# Tracing a minibinder's interface with an Actinomyces DUF4326 protein

The target was a DUF4326 domain-containing protein from Actinomyces, or possibly one domain of it.

Target sequence: MSPRRIQRRRTRGWRMPGGAVYVGRPSRWGNPFAVGGEYRVDSEPGAAALLGVPGPGEAVLRPQTRREAAVAYLAWLCWDLVLLPAKTGPVPPLPAIIVGELAGRDLACWCPLDEPCHADVLLAVAAGDPQCAIESLGLSTVVEPEDGVPL

Starting minibinder, 64 residues: QSYKEMYREFRRTRREILRERKKEFMKEFYEMGLSRREALRLWYKIRMKIRREMRKEFEKKVLQ

Computed backbone of the complex, before any changes:
Amino acid sequence: MSPRRIQRRRTRGWRMPGGAVYVGRPSRWGNPFAVGGEYRVDSEPGAAALLGVPGPGEAVLRPQTRREAAVAYLAWLCWDLVLLPAKTGPVPPLPAIIVGELAGRDLACWCPLDEPCHADVLLAVAAGDPQCAIESLGLSTVVEPEDGVPL
Amino acid sequence: QSYKEMYREFRRTRREILRERKKEFMKEFYEMGLSRREALRLWYKIRMKIRREMRKEFEKKVLQ
Repeated sequence: MSPRRIQRRRTRGWRMPGGAVYVGRPSRWGNPFAVGGEYRVDSEPGAAALLGVPGPGEAVLRPQTRREAAVAYLAWLCWDLVLLPAKTGPVPPLPAIIVGELAGRDLACWCPLDEPCHADVLLAVAAGDPQCAIESLGLSTVVEPEDGVPL
Repeated sequence: QSYKEMYREFRRTRREILRERKKEFMKEFYEMGLSRREALRLWYKIRMKIRREMRKEFEKKVLQ
């Protein structure tokens, strides 16, 4: 059976299924880019375009939707987005570590299952198929005629 | 060398390599008669391969 997202709930009687991993904050798998937060970032051109920030270079990122937060997570995980200050800010987990620890496991977070979530990115990377993360976030693999690119 | 220092140096190196290799490949593609759109399409395929190879080498170094 393929691993999937699980929505963690606060309802009485809800329990984490055995073998599942909680990937929300404050776990090591948490998305540092929260909806409604404000972040100083340094971005590569493709990531800047996807996130709608000035770039390449330093900008302020304010994710307004779960999709935007998940796209920021994807860009961060691909090393195309740095959370500033670079010397002290968090750095993404290595893809090899994600595979080694999360492959084959269901991933739980608070996000509704019908909304985008950084857990979708983790599932795809853990399966060895990061392209699936692009598709799950509704991002096109279309090559722009100029300098627009997918990650 | 700390992981964060290795991570920053890796990102800087990757940026420089990709910029230089893009310049080289785009020149070759234009000389072959490709349009800018065609050349960029080929470049982005090569770019993904270069990034994947650099990622694997960096992970190997970090996880040794």

The site on the target combined a hydrophobic patch (Trp79, Val91, Pro92 and Leu94), the acidic residues Glu44 and Asp80, and a C-terminal stretch around Pro145. The binder met it with two helices. All structures and binding effects described here were computed, and none was measured.

Each mutant was made from the best design so far, the incumbent, and compared with it. Substitutions always refer to the binder.

## 1. Phe58Asp/Glu59Leu

In helix 2, Phe58 rested against the target's Trp79 and Leu94, while Glu59 touched Pro95 and Ala96 and hydrogen-bonded to the Ala96 backbone. Carrying Phe58Asp/Glu59Leu, the binder was predicted to bind far worse than the starting design. No reliable pose emerged. A carboxylate facing hydrophobic residues was probably costly, although either substitution could have contributed.

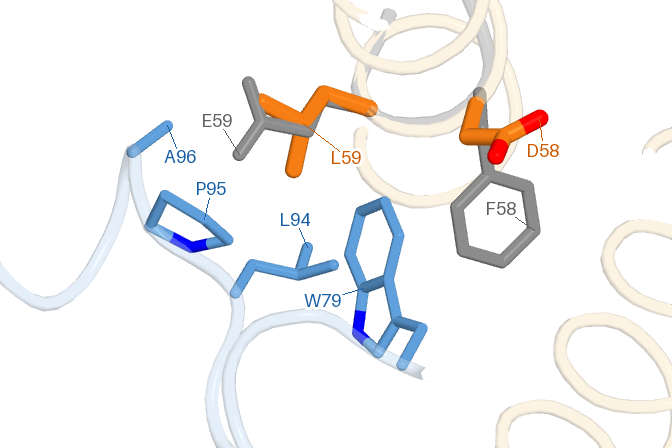
Phe58Asp/Glu59Leu overlaid on the earlier pose, with old side chains gray, new ones orange, and target Trp79, Leu94, Pro95 and Ala96 blue. The close-ups each come from a single predicted structure, whose polar contacts are dashed; a bond that most other predictions lack is treated as absent in the text.

## 2. Leu40His/Tyr44Asn

Earlier in helix 2, Leu40 met the target's Pro145, and Tyr44 met its Val143 and Val149. The modelled interaction between the target and this variant suffered badly, and the binder could not be placed with confidence. The more polar pair presumably covered the nonpolar side chains of the target's tail poorly.

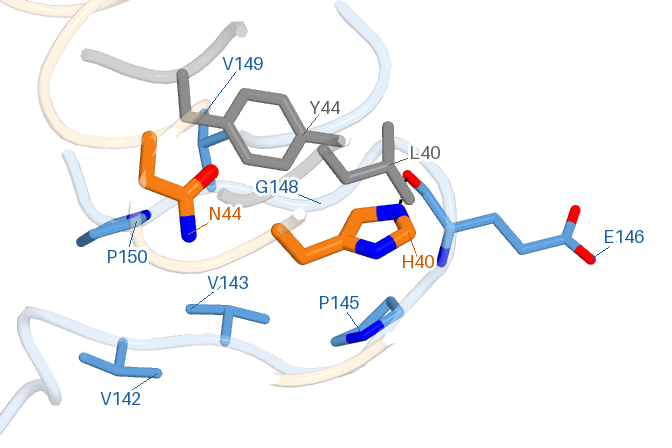
Leu40His/Tyr44Asn beside target Val143, Pro145 and Val149.

## 3. Tyr3Lys

Tyr3, near the start of helix 1, lay against target Val91 and Leu94 and hydrogen-bonded to the Pro92 backbone. If I had to sum up the prediction for Tyr3Lys in a word, it would be worse, by a wide margin. The pose was uncertain, but a flexible, charged lysine seemed a poor replacement for a ring on a hydrophobic surface.

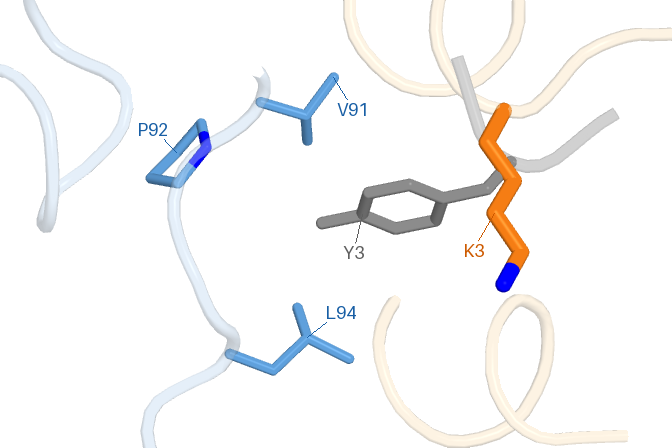
Tyr3Lys with target Val91, Pro92 and Leu94.

## 4. Glu59Gly

This time Glu59, the partner of target Pro95 and Ala96, changed alone. With glycine there, the binder was expected to bind far worse than the incumbent, and no dependable pose was found. Glycine has no side chain and tends to loosen helices, so both lost contacts and fraying were plausible causes.

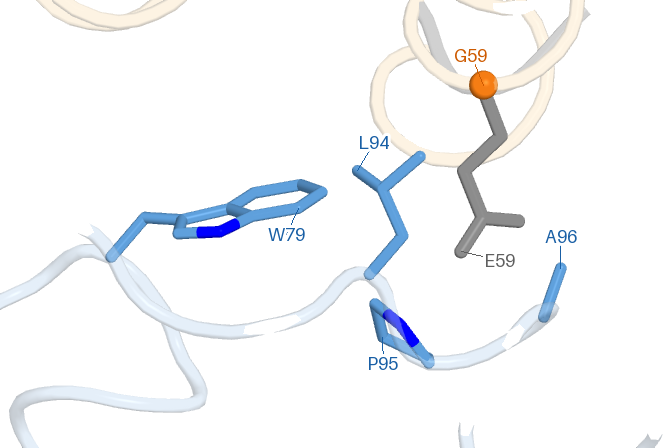
Glu59Gly overlaid on the earlier pose, near target Pro95 and Ala96.

## 5. Leu63Val

Leu63, at the end of helix 2, touched target Leu94 and Ile97. The computed interaction with the Leu63Val variant weakened, and its contacts could not be assigned. Valine is also hydrophobic, but it is shorter and less comfortable in a helix, so it may have failed to reach those residues.

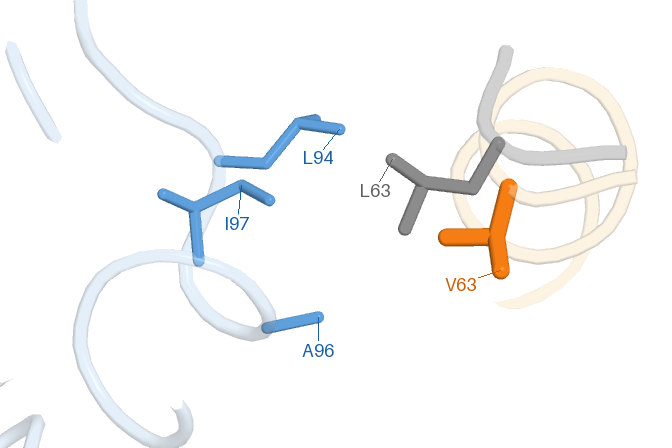
Leu63Val with target Leu94, Ala96 and Ile97.

## 6. Arg55Lys

Arg55 in helix 2 leaned on the target's Trp79. In a word, the prediction for Arg55Lys was worse. No trustworthy pose resulted. Since the positive charge was preserved, the way the side chain fitted against the indole ring probably mattered more than its charge.

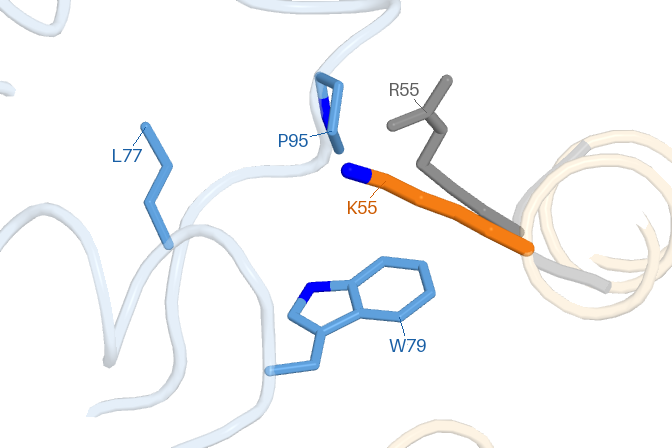
Arg55Lys with target Leu77, Trp79 and Pro95.

## 7. Tyr44Leu/Arg51Gln

Tyr44 contacted target Val143 and Val149, and Arg51, further along helix 2, formed a salt bridge with target Asp80. Carrying both substitutions, the binder was predicted to bind worse than the incumbent. Its placement was unresolved, and the cost could have come from losing the ring, the charge or both.

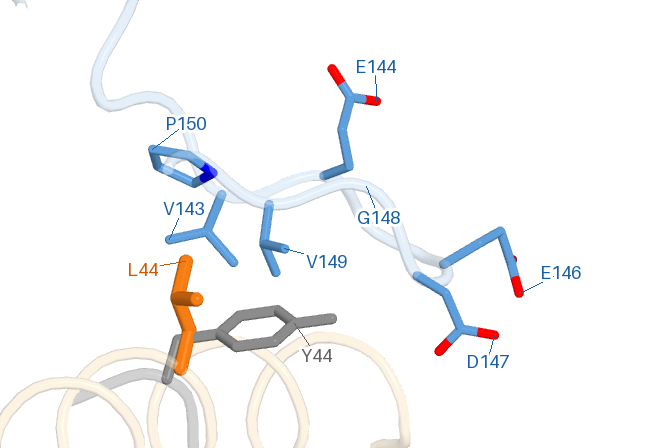
Tyr44Leu overlaid on the earlier pose, near target Val143, Val149 and Pro150.

## 8. Val62Leu

Val62, late in helix 2, sat against target Leu94. The modelled interaction between the target and the Val62Leu variant suffered heavily. There was no credible pose to explain so large an effect, though the extra carbon may have crowded a snug fit.

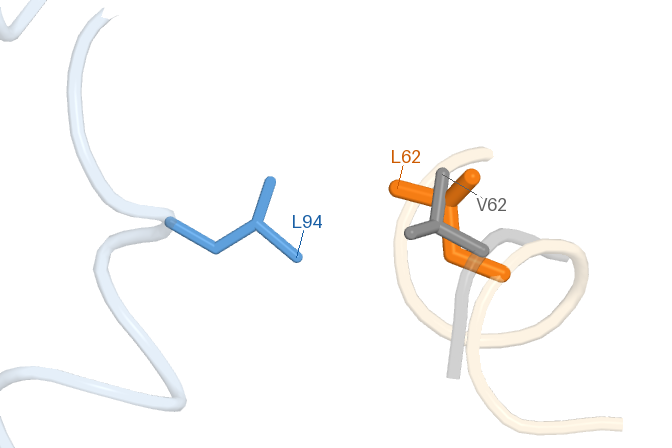
Val62Leu overlaid on the earlier pose, beside target Leu94.

## 9. Tyr7Glu

Tyr7 in helix 1 nestled among target Trp79, Val91 and Pro92. Summed up briefly, Tyr7Glu was computed to be much worse, with no well-defined pose. Burying glutamate there would strip water from a charge while giving up aromatic packing, a likely reason for the decline.

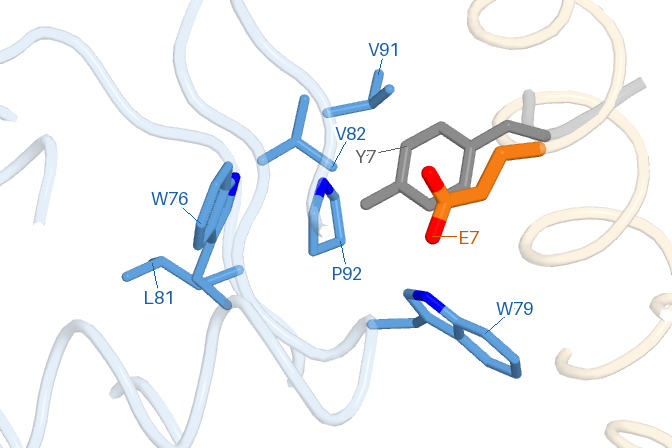
Tyr7Glu overlaid on the earlier pose, among target Trp79, Val82, Val91 and Pro92.

## 10. Arg51Pro

Arg51 paired with target Asp80 from the middle of helix 2. With Arg51Pro, the binder was expected to bind less well than the incumbent, and its position on the target was unclear. Proline cannot donate a backbone hydrogen bond, so a disturbed helix could have explained this regardless of the salt bridge.

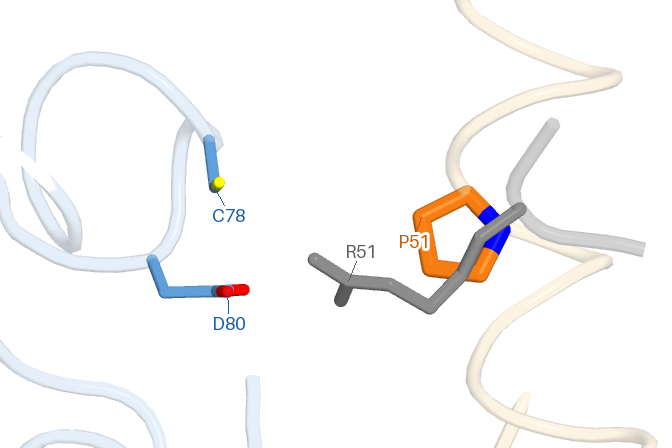
Arg51Pro overlaid on the earlier pose, near target Cys78 and Asp80.

## 11. Tyr7Phe/Arg8Tyr

Tyr7 contacted target Trp79, Val91 and Pro92, whereas its neighbor Arg8 only grazed target Ala86 and Lys87. The predicted interaction with this variant benefited greatly, and it became the incumbent.

Phe7 kept the old partners and added target Val82. Tyr8 lay against target Val82, Ala86 and Lys87 and hydrogen-bonded to the Lys87 backbone. The binder's Lys4 traded a backbone hydrogen bond at target Thr88 for one at Lys87, and its Arg11 gained a salt bridge with target Asp42. The two rings probably covered the surface around Val82 more fully, but neither substitution was tested alone.

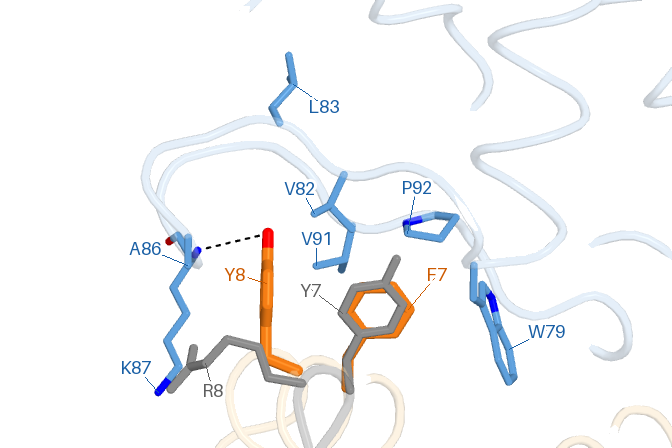
Tyr7Phe/Arg8Tyr with target Trp79, Val82, Ala86, Lys87 and Val91.

## 12. Arg51Ala/Arg55Thr

In the new incumbent, Arg51 bridged to target Asp80, and Arg55 touched target Trp79 and Pro95. If I had to give this prediction one word, it would be neutral, and the incumbent stayed.

Ala51 made no lasting contact, while Thr55 kept both partners. The pose shifted: Tyr8 reached target Val91, Tyr44 reached target Gly46 and Ala49, and the binder's Tyr3 lost its hydrogen bond. The Arg51 salt bridge thus looked dispensable, unless these gains or the threonine offset its loss.

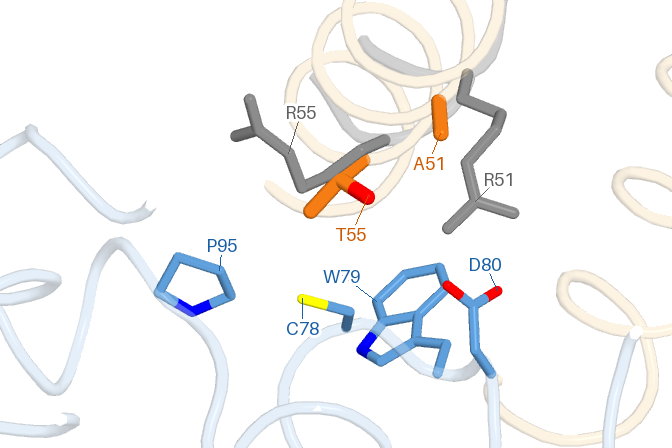
Arg51Ala/Arg55Thr with target Trp79, Asp80 and Pro95.

## 13. Glu5His

Glu5 in helix 1 had only a glancing contact with target Lys87. Carrying Glu5His, the binder was predicted to bind worse than the incumbent. His5 found no steady partner, and the distant Leu40 lost its contact with target Pro145. These contacts did not readily explain the result.

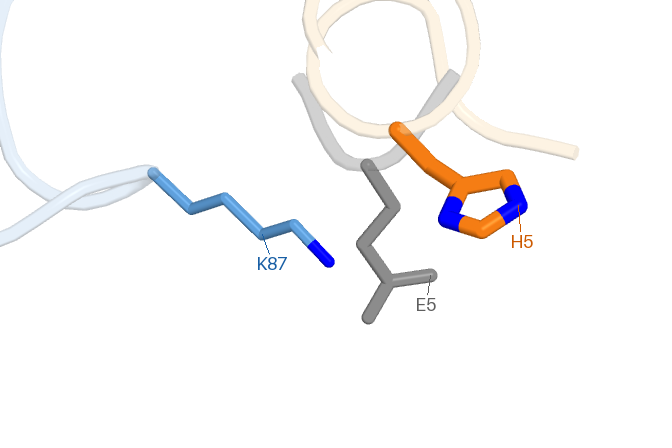
Glu5His beside target Lys87.

## 14. Arg14Asn/Arg47His

Arg14 in helix 1 lay on target Trp79, hydrogen-bonded to the Cys78 and Trp79 backbones and formed a salt bridge with Asp80. Arg47 in helix 2 had no stable partner. The computed interaction between the target and this variant deteriorated sharply.

Neither new residue held a contact, and the pose moved. The binder's Arg11 lost its hydrogen bond to target Trp79, and Leu40 left target Pro145, although binder Tyr8, Tyr44 and Lys45 gained some packing. Losing Arg14 was the likelier cause, but this mutant did not isolate it.

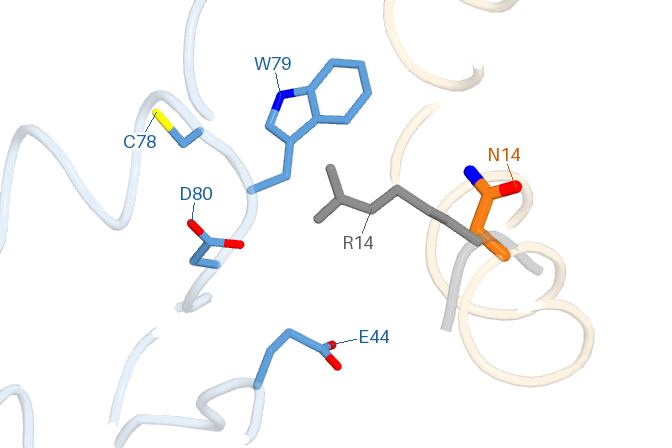
Arg14Asn with target Cys78, Trp79 and Asp80.

## 15. Lys4Glu/Tyr8Val

Lys4 in helix 1 hydrogen-bonded to the backbones of target Lys87 and Gly89 and touched Lys87 and Val91. Tyr8 engaged target Val82, Ala86 and Lys87. My one-word summary of the modelled outcome would be worse.

Glu4 touched target Ala86 and Lys87 without the hydrogen bonds, and Val8 made no persistent contact. In a shifted pose, Phe7 lost target Val82 and Arg15 lost target Asp42, while Arg47 and Arg51 picked up target Leu151. Neither new side chain could donate a hydrogen bond, which probably loosened the hold on the loop.

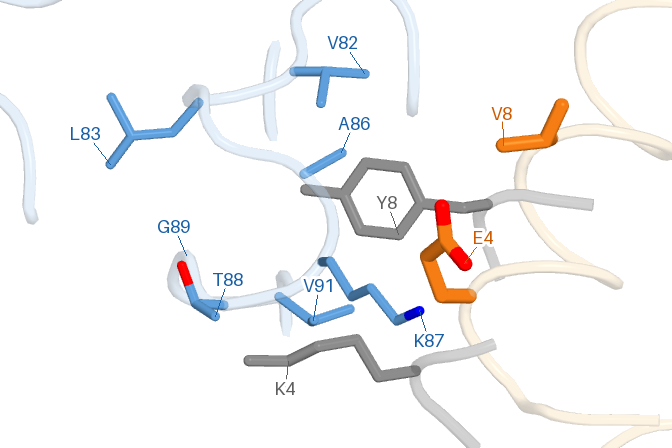
Lys4Glu/Tyr8Val with target Val82, Ala86, Lys87 and Gly89.

## 16. Arg55Met

Arg55 still rested on target Trp79 and Pro95. Carrying Arg55Met, the binder was predicted to bind better than the incumbent, and the substitution was kept.

Met55 settled against target Cys78 and Trp79. The binder's Arg37 and Arg41 gained salt bridges with target Glu144, and Tyr44 hydrogen-bonded to the backbone of target Gly148, though Tyr3 lost its bond to target Pro92. Lysine had fared worse here and threonine had been tolerated in a pair, suggesting that this spot rewarded nonpolar packing and had no need of charge.

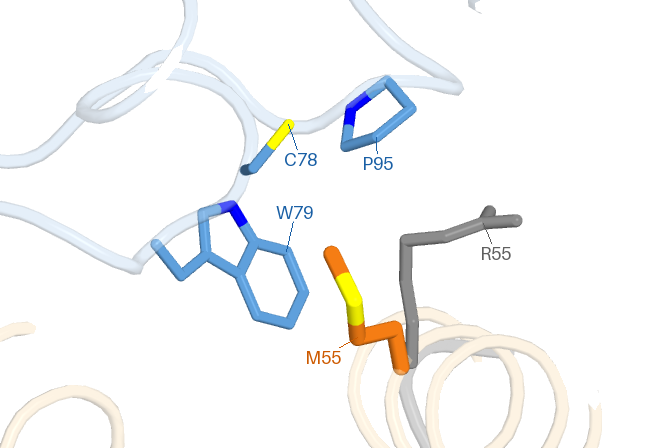
Arg55Met with target Cys78, Trp79 and Pro95.

## 17. Arg15Glu/Phe58Leu

Arg15 in helix 1 formed salt bridges with target Asp42 and Glu44, and Phe58 lay against target Trp79 and Leu94. The predicted interaction with this variant suffered severely, leaving no convincing pose. Glutamate may have repelled the two acids, and leucine may have underfilled the ring's place, but their shares could not be separated.

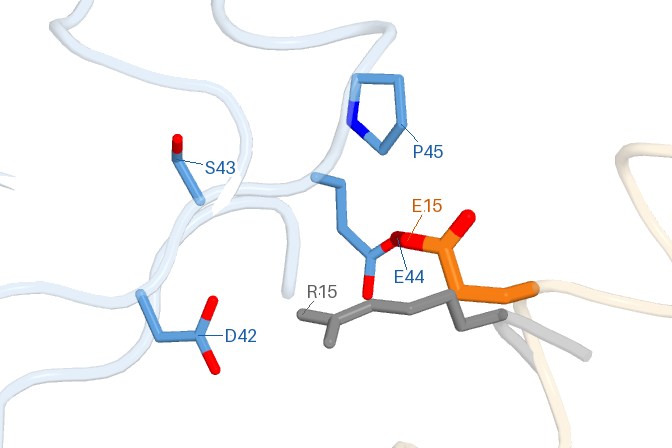
Arg15Glu with target Asp42, Ser43 and Glu44.

## 18. Lys4Pro

Lys4 held the backbone of target Lys87 and Gly89 and leaned on Lys87 and Val91. Put briefly, the computed outcome of Lys4Pro was far worse. Pro4 touched only target Lys87. The binder's Phe7 and Tyr8 both lost target Val82, and Tyr8 lost its hydrogen bond. Beyond removing lysine's bonds, proline may have distorted the start of helix 1.

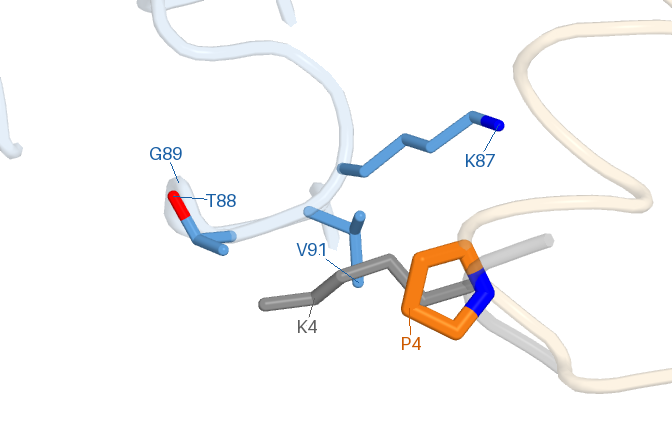
Lys4Pro with target Lys87, Thr88, Gly89 and Val91.

## The final design

The best design was mutant 16, which carried Tyr7Phe/Arg8Tyr/Arg55Met. It was predicted to bind far better than the starting design, with a confidently modelled interface.

Final sequence: QSYKEMFYEFRRTRREILRERKKEFMKEFYEMGLSRREALRLWYKIRMKIRREMMKEFEKKVLQ

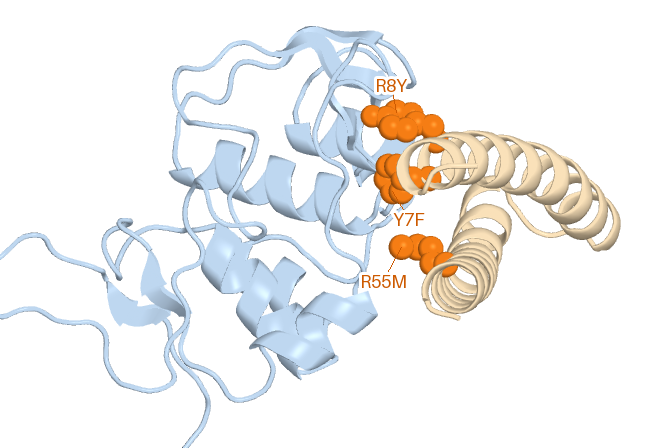
The final complex, with the target pale blue, the binder pale orange and the Tyr7Phe/Arg8Tyr/Arg55Met side chains as orange spheres.

## What this target wanted from a binder

The predictions favored close nonpolar packing around the target's Trp79, Val91 and Leu94, supplied by the binder's Tyr3, Phe7, Phe10, Met55, Phe58, Val62 and Leu63. Size appeared to matter too, since exchanging valine and leucine at either 62 or 63 was unfavorable. An aromatic pair at 7 and 8, together with Lys4, suited target Val82 and the exposed backbone of the Lys87 loop.

Beside this patch, the favored designs presented arginines at 11, 14 and 15 to the target's Asp42, Glu44 and Asp80. They also kept Glu59 against target Ala96, and Leu40 and Tyr44 against the target's tail. Much of this evidence came from paired substitutions, and positions 10 and 11 were never varied. The binder's Arg51 appeared more negotiable.

The predictions argued against new charges at binder positions 3, 7 and 58, acids at 4 and 15, a polar pair at 40 and 44, proline at 4 or 51, and glycine at 59.